Scientist: The target is a thioredoxin-like fold domain-containing protein from Nitidulidae, possibly just one domain of it, and the binder is a nanobody.

Target sequence: MDTLTGCQVLKKDGKLKNAEDILNPKITTVIYLFTAGHVTGRDIVLKTLKKVYHESKRRGGSWEVFFVSSDKSEEAFKAEFFSDKHGNWYALPYNDPRCEELRYKYNISSLPNVVVVRTDGEVVTLNGREDLESIGINVIVTWG

Starting nanobody: EVQLVESGGGLVQAGGSLRLSCVASGITISDHAMAWYRQPPGNERDWVATIVNDFTIYADSVKGRFTVSRDNAKNTLYLQMNSLEPEDTATYYCWDVGNEIWGQGTLVTVSS

A model of the two together, with the target as the first chain:
């Protein structure tokens, strides 16, 4: 929660929204998705995350996903985010300073990477990519 | 109820042109992010293009040949396809990004 306070984020409909309006009391878990359109191996991670995100919304929607792009241009970022590979979640704006802050905070050294945290700041996992690859949609149980 | 209805598909010779239409009801198309996808026979759906507000983005395979536009008065999304190749043969779908609603599709066949 505190990391995104005052941040505007992009919805897939092209509109900017305040992160604090999105992170209402029902949202307990924030998922940071670190990737880019050129990243090898992102497809399986995105496919699985999209499935489990949809299931989370069906169950009452306590999760939210924020794409933190490492795309090399704004055009590449938009092509990635607005494609069908991404679920109906949010992205930090291209080149928003929070992108680099989050990559530093969670020691992001390889892509794709998925970090799962509670809104109070507790880290659920720094290995969300590996979880998605190994147990698939069962992360809905383990990430809580 | 949101509905998307594609039309304008058909048989066309390689090098030819075709314009697809997607008529929307239940939404005002200018307020939504819209996309075109295609599904070649026996393959998965592939992204073709997206239009959001004032910008458009195209898959590399169609850049320079395809153009997305809309007519807000007719609540219609268009895909202008030029320099068609046999590899463009597919069922083409329009997609409401925000509502995650598909149309029924329109078949385009490009003969060599």
């Amino acid at each position: 929660m505190d990391t995104l306070t005052g941040c505007q984020v992009l919805k897939k409909d092209g509109k900017l929204k305040n992160a604090e309006d999105i992170l209402n009391p029902k949202i307990t878990t924030v998922i940071y998705l670190f990737t880019a359109g050129h990243v090898t191996g992102r497809d399986i991670v995105l496919k699985t995350l999209k499935k489990v995100y949809h299931e989370s919304k069906r169950r009452g929607g306590s999760w939210e996903v924020f794409f933190v792009s490492s795309d090399k241009s704004e055009e590449a970022f938009k092509a990635e985010f607005f494609s069908d590979k991404h679920g109906n979640w949010y992205a930090l704006p291209y080149n928003d300073p929070r992108c680099e802050e989050l990559r530093y905070k969670y020691n992001i050294s390889s892509l794709p990477n998925v970090v799962v945290v509670r809104t109070d700041g507790e880290v659920v996992t720094l290995n969300g990519r590996e979880d998605l690859e190994s147990i698939g949609i069962n992360v809905i149980v383990t990430w809580g | 109820e949101v509905q998307l209805v594609e039309s304008g598909g058909g048989l066309v010779q390689a090098g030819g042109s075709l314009r697809l239409s997607c008529v929307a009801s239940g939404i005002t198309i200018s307020d939504h992010a819209m996309a075109w996808y295609r599904q070649p026979p026996g393959n998965e759906r592939d992204w073709v293009a997206t239009i959001v507000n004032d910008f458009t983005i195209y898959a590399d395979s169609v850049k320079g040949r395809f153009t997305v536009s809309r007519d807000n008065a007719k609540n219609t999304l268009y895909l202008q396809m030029n320099s068609l190749e046999p590899e463009d043969t597919a069922t083409y779908y329009c997609w409401d990004v925000g509502n995650e609603i598909w149309g029924q599709g329109t078949l385009v066949t490009v003969s060599s």

Numbering each chain sequentially, how does this design sit?

Colleague: Nothing here is measured: both structures and outcomes are computed predictions. The nanobody's CDR2 lies along a target helix, with Val52 against the target's Phe82, Phe55 against Lys78, and Ile57 against Lys78 and Ala79. From the framework, Trp47 meets Ala79, Lys63 forms a salt bridge with Glu75, and Tyr37 hydrogen-bonds to the backbone of Asp84. In CDR3, Val97 rests on the target's Lys12, and the Gly98 backbone hydrogen-bonds to Asn88.

Scientist: Each trial changes the nanobody and is compared with the baseline, the best design so far. What about F55G+E100D? Phe55 leans on the target's Lys78, and Glu100 grazes Asn88.

Colleague: The pair scores above the start and becomes the baseline. Neither Gly55 nor Asp100 keeps a steady contact with the target, so the old contacts seem dispensable. The contacts don't explain the gain, and neither substitution can take the credit alone.

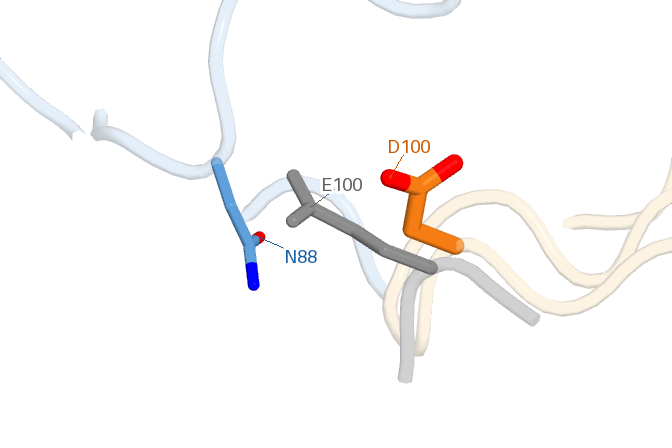
E100D near the target's Asn88, with the old side chain gray, the new one orange and target residues blue. Throughout, dashed lines are the polar contacts of just the one model drawn; the discussion ignores those that don't recur across predictions.

Scientist: Next is N53Q in CDR2, where Asn53 hydrogen-bonds to the backbone of the target's Gly14.

Colleague: Predicted affinity falls sharply, so Asn53 stays. Gln53 only brushes Gly14 and Lys15. The nanobody's Thr50 gains contact with Phe82, while Ile57 loses Glu75. Glutamine has the same amide, but its extra carbon probably carries that group past the position needed for the bond.

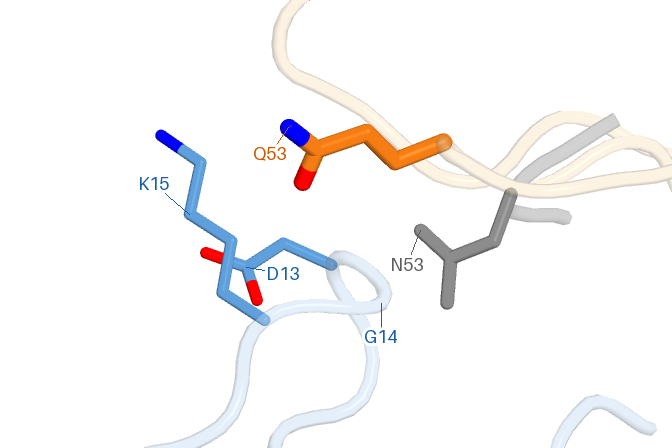
N53Q beside the target's Asp13, Gly14 and Lys15.

Scientist: And I57H? In the baseline, Ile57 lies across the target's Glu75, Lys78 and Ala79.

Colleague: That is predicted to impair binding severely, and it is dropped. The variant has no reliable placement on the target. A flat, polar ring may be a poor substitute for a branched hydrocarbon against alanine and the carbon stems of the two charged residues.

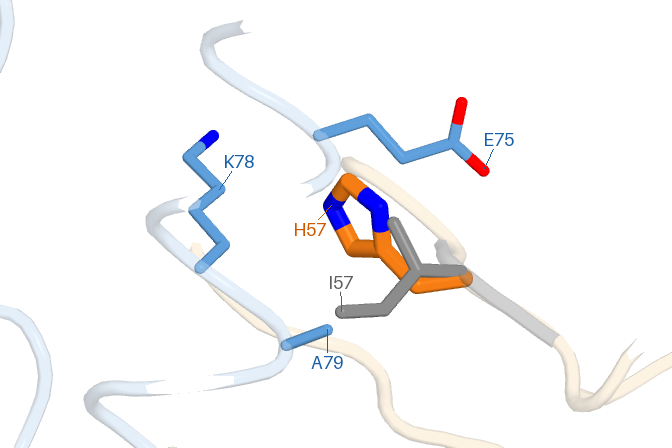
I57H with the target's Glu75, Lys78 and Ala79, the variant laid onto the earlier design's pose.

Scientist: What does T50I do? Thr50, also in CDR2, just reaches the target's Phe82.

Colleague: Predicted affinity rises, and Ile50 is carried forward. It sits against both Ala79 and Phe82. Isoleucine keeps threonine's branching but replaces the hydroxyl with a longer hydrocarbon arm, which likely suits this nonpolar patch.

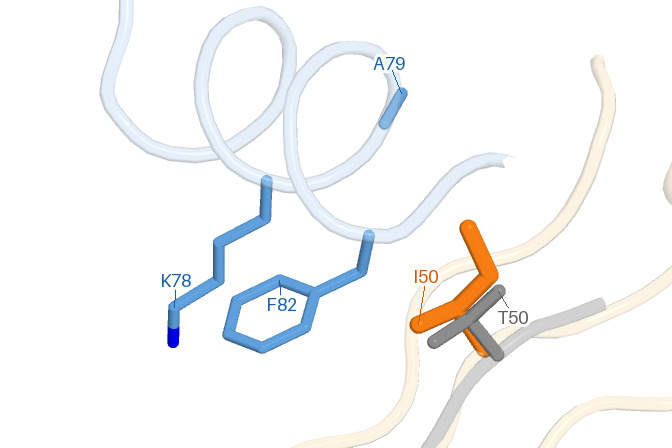
T50I facing the target's Lys78, Ala79 and Phe82.

Scientist: In CDR1, Ala33 touches the target's Asp13 and Phe82, and shares a backbone hydrogen bond with Asp13. How does A33P fare?

Colleague: It scores above the baseline and is kept. Pro33 holds both side-chain contacts, although the hydrogen bond goes, and proline has no backbone NH to donate. The nanobody's Tyr37 adds a hydrogen bond to Asp84, and Ile57 loses Ala79. The ring may stiffen the loop in a useful shape, outweighing the lost bond.

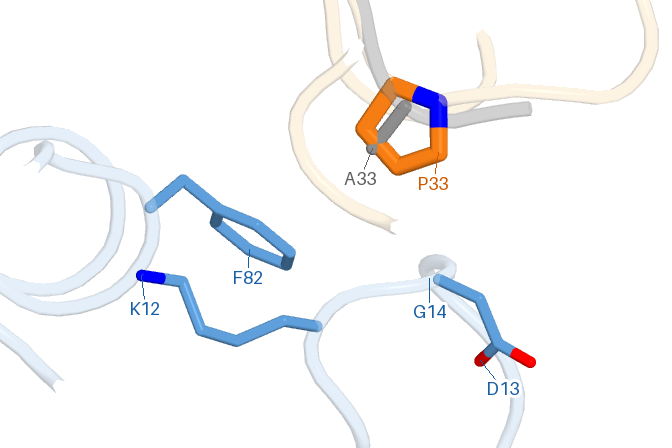
A33P among the target's Lys12, Asp13, Gly14 and Phe82.

Scientist: Take V52L+I57Y. Val52 touches the target's Phe82, and Ile57 now touches Glu75 and Lys78.

Colleague: This scores far below the baseline and is set aside. Leu52 reaches Lys78 as well as Phe82, and Tyr57 keeps both partners. The nanobody's Asp54 gains a salt bridge with Lys78 but also comes near the target's Glu74. That repulsion, or a ring fitting poorly at 57, could be responsible, though the contacts don't settle it.

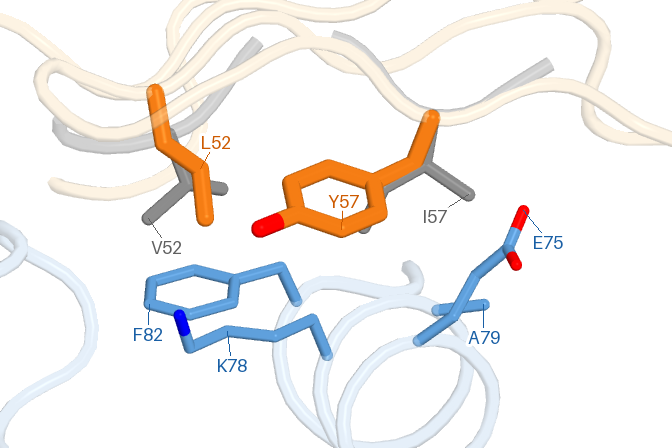
V52L+I57Y with the target's Glu75, Lys78, Ala79 and Phe82.

Scientist: What about I57H+W95H? Ile57 has those same helix contacts, and Trp95 in CDR3 covers the target's Ser83 and Asp84.

Colleague: Predicted affinity drops steeply, and neither is kept. The model cannot place this variant with confidence. I57H did similar harm alone, so this says little about position 95, although histidine would cover less surface than tryptophan.

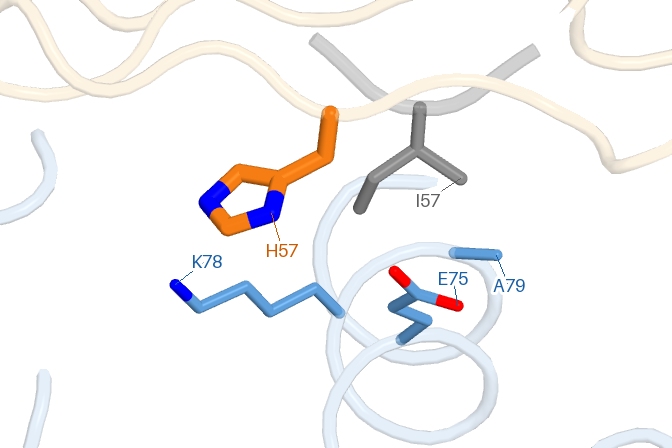
I57H near the target's Glu75, Lys78 and Ala79.

Scientist: Then V52R+W95L, changing the valine on the target's Phe82 and the tryptophan on Ser83 and Asp84?

Colleague: Together they are predicted to impair binding badly, so the baseline stands. No dependable arrangement emerges. Arginine would bring a positive charge close to Phe82 and Lys78, and leucine lacks tryptophan's broad face. Either or both could be the cause.

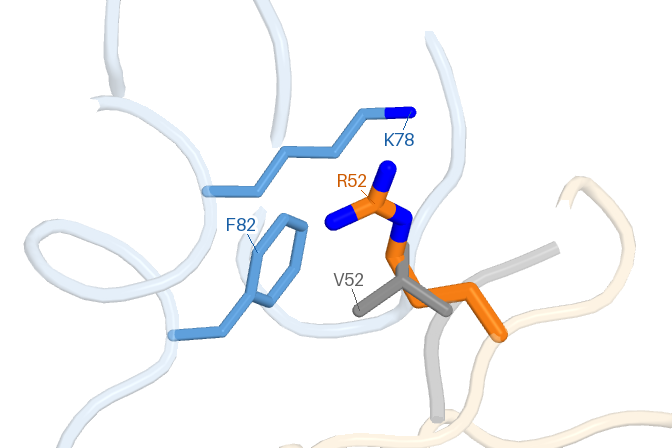
V52R with the target's Lys78 and Phe82, the variant laid onto the earlier design's pose.

Scientist: How about V52P+G98N? Val52 meets the target's Phe82, while Gly98 now only skims Lys12, Asp13 and Asn88.

Colleague: The variant scores below the baseline and is not adopted. The nanobody shifts, leaving Pro52 on Gly14 and Asn98 faintly touching Lys11 and Asp13. Its Pro33 loses Phe82, and Tyr37 trades both hydrogen bonds with Asp84 for one to the Phe82 backbone. Its Arg45 gains a salt bridge with Asp84, and Trp47 reaches Lys78. Those additions apparently don't make up for the loosened hold on the Phe82 ring.

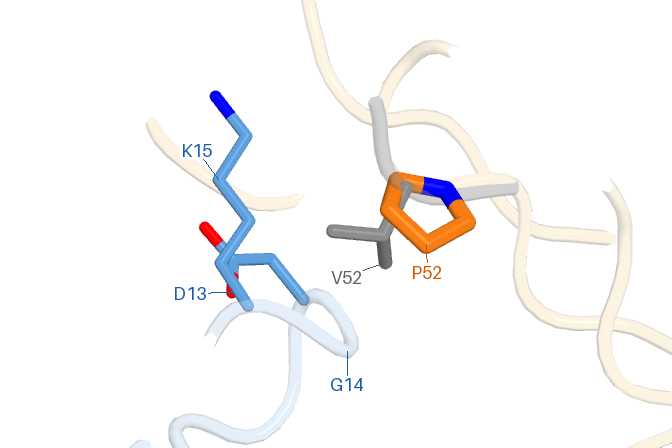
V52P with the target's Asp13, Gly14 and Lys15, the old binder laid onto the new pose.

Scientist: Consider P33K+N53Y. Pro33 rests on the target's Asp13 and Phe82, and Asn53 by now touches Gly14 only lightly.

Colleague: There is a large fall in predicted affinity, and both are discarded. Where the variant would sit is uncertain. Lysine might seem a partner for Asp13, but the target's Lys12 and Lys15 are nearby too. Both replacements are also much larger and may crowd this stretch, though their effects can't be separated.

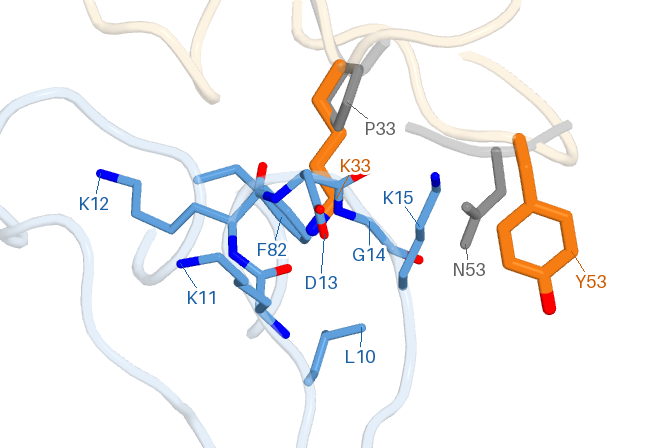
P33K+N53Y with the target's Leu10 through Lys15 and Phe82, the variant laid onto the earlier design's pose.

Scientist: And I50M+V52W? Both original residues touch the target's Phe82, and Ile50 also touches Ala79.

Colleague: They score well below the baseline, which is unchanged. Met50 keeps Ala79 and Phe82 and adds Ser83, but Trp52 meets Lys78 instead of Phe82. The nanobody's Trp47 loses Ala79, and Ile57 loses Lys78. Their combined bulk may push neighboring residues off the helix.

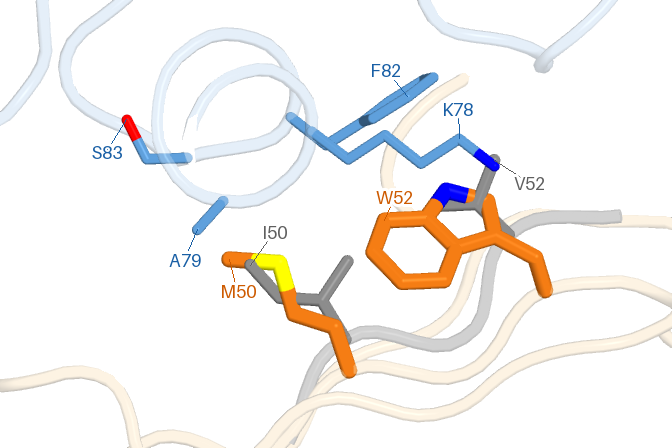
I50M+V52W against the target's Lys78, Ala79, Phe82 and Ser83.

Scientist: V52S+I57V alters the valine on the target's Phe82 and the isoleucine on Glu75 and Lys78. What happens?

Colleague: Predicted affinity falls a long way, so this pair is left behind. The prediction offers no trustworthy complex. Serine is small and polar, and valine is a carbon short of isoleucine, so together they probably leave too little nonpolar surface against the helix.

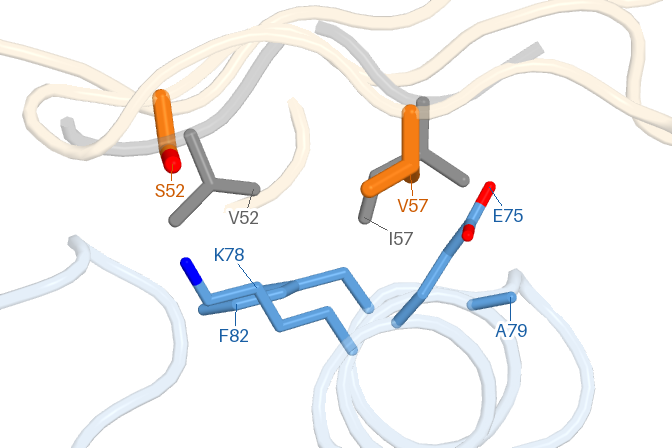
V52S+I57V beside the target's Glu75, Lys78, Ala79 and Phe82.

Scientist: What of I50E, at the isoleucine lying against the target's Ala79 and Phe82?

Colleague: It is predicted to impair binding greatly, and Ile50 remains. The variant finds no convincing position. Glutamate would have to shed water to put its charge against a nonpolar patch, a likely cost that agrees with isoleucine doing better than threonine here.

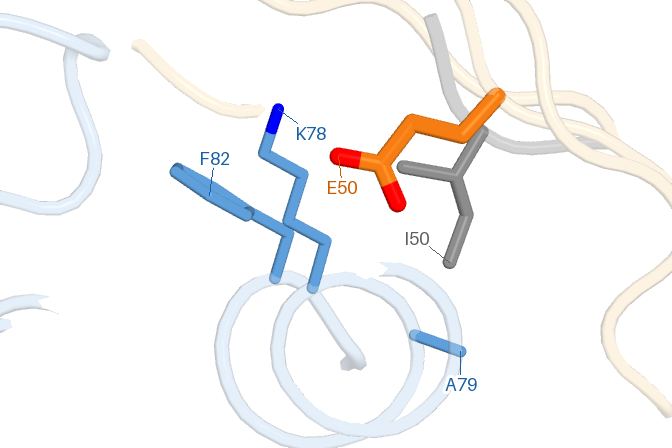
I50E with the target's Lys78, Ala79 and Phe82, the variant laid onto the earlier design's pose.

Scientist: In CDR3, Val97 touches the target's Lys12 and Phe82. How does V97Q compare?

Colleague: It scores far below the baseline, so valine stays. The docking is too uncertain to read contacts from. A compact hydrocarbon presumably fits between the lysine stem and the aromatic ring better than a longer, polar amide.

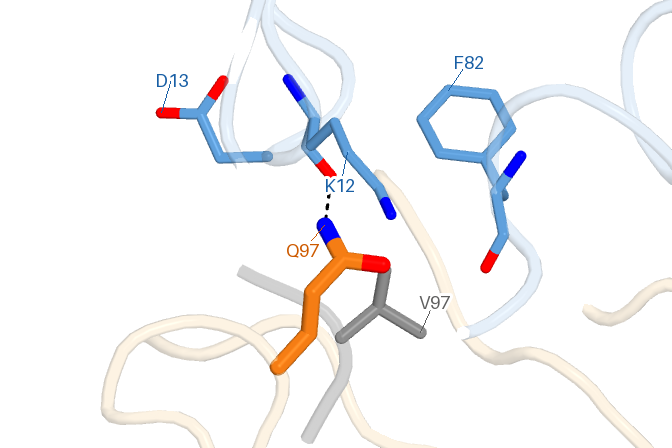
V97Q near the target's Lys12, Asp13 and Phe82.

Scientist: What about V52F+G98A? Val52 is on the target's Phe82, and Gly98 has glancing contacts with Lys12, Asp13 and Asn88.

Colleague: The pair is predicted to improve binding and becomes the baseline. Phe52 spans Lys78 and Phe82, and Ala98 settles against Asp13. The nanobody's His32 gains Asp13, Pro33 gains Gly14, and Ile57 regains Ala79, while Ile50 loses Ala79. The phenyl ring may fill the space along the helix while alanine's methyl closes a small gap, but neither substitution is tested alone.

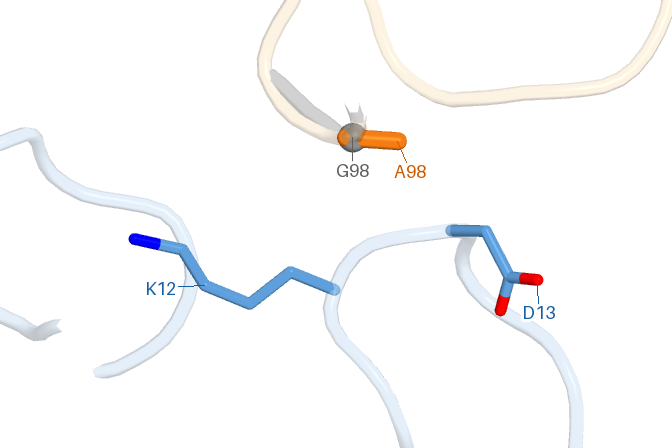
G98A beside the target's Lys12 and Asp13.

Scientist: Which design is best overall?

Colleague: The one carrying A33P+T50I+V52F+F55G+G98A+E100D. It scores far above the start, and its interface is predicted with confidence.

Final nanobody: EVQLVESGGGLVQAGGSLRLSCVASGITISDHPMAWYRQPPGNERDWVAIIFNDGTIYADSVKGRFTVSRDNAKNTLYLQMNSLEPEDTATYYCWDVANDIWGQGTLVTVSS

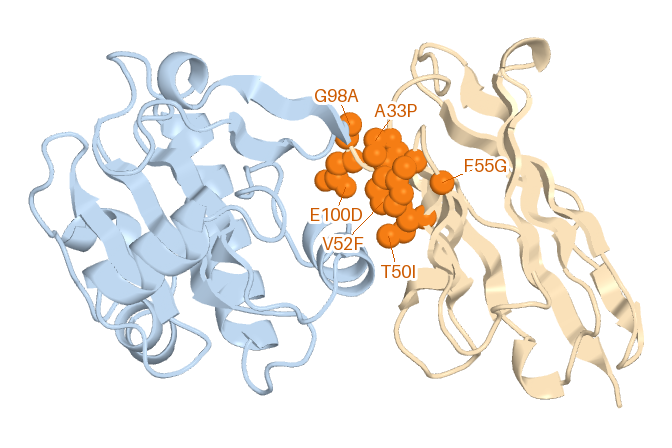
The whole final complex, with the target pale blue, the binder pale orange and the side chains that differ from the start as orange spheres.

Scientist: So what does this target want from a binder?

Colleague: The predictions favor a nonpolar cluster around the target's Phe82, formed by the nanobody's Pro33, Ile50, Phe52 and Val97. Along the same helix, they favor Ile57 across Glu75, Lys78 and Ala79. Near the target's Asp13 and Gly14, they favor compact residues: Pro33, Asn53 and Ala98. Support for Phe52 and Ala98 comes only as a pair.

Around that core, the nanobody's Tyr37 hydrogen-bonds to Asp84, which Trp95 and Trp102 also cover, and Trp47 meets Ala79. Its Asp31 and Lys63 form salt bridges with the target's Lys15 and Glu75. Apart from Trp95, changed only in pairs, these supporting positions are untested. Positions 55 and 100 appear to need no target contact.

The predictions argue against glutamate at 50, glutamine at 53 or 97, and histidine at 57. Paired substitutions also suggest avoiding charged or polar residues at 52, and too much combined bulk at 50 and 52. Above all, they favor close nonpolar cover of Phe82 that leaves the neighboring helix contacts in place.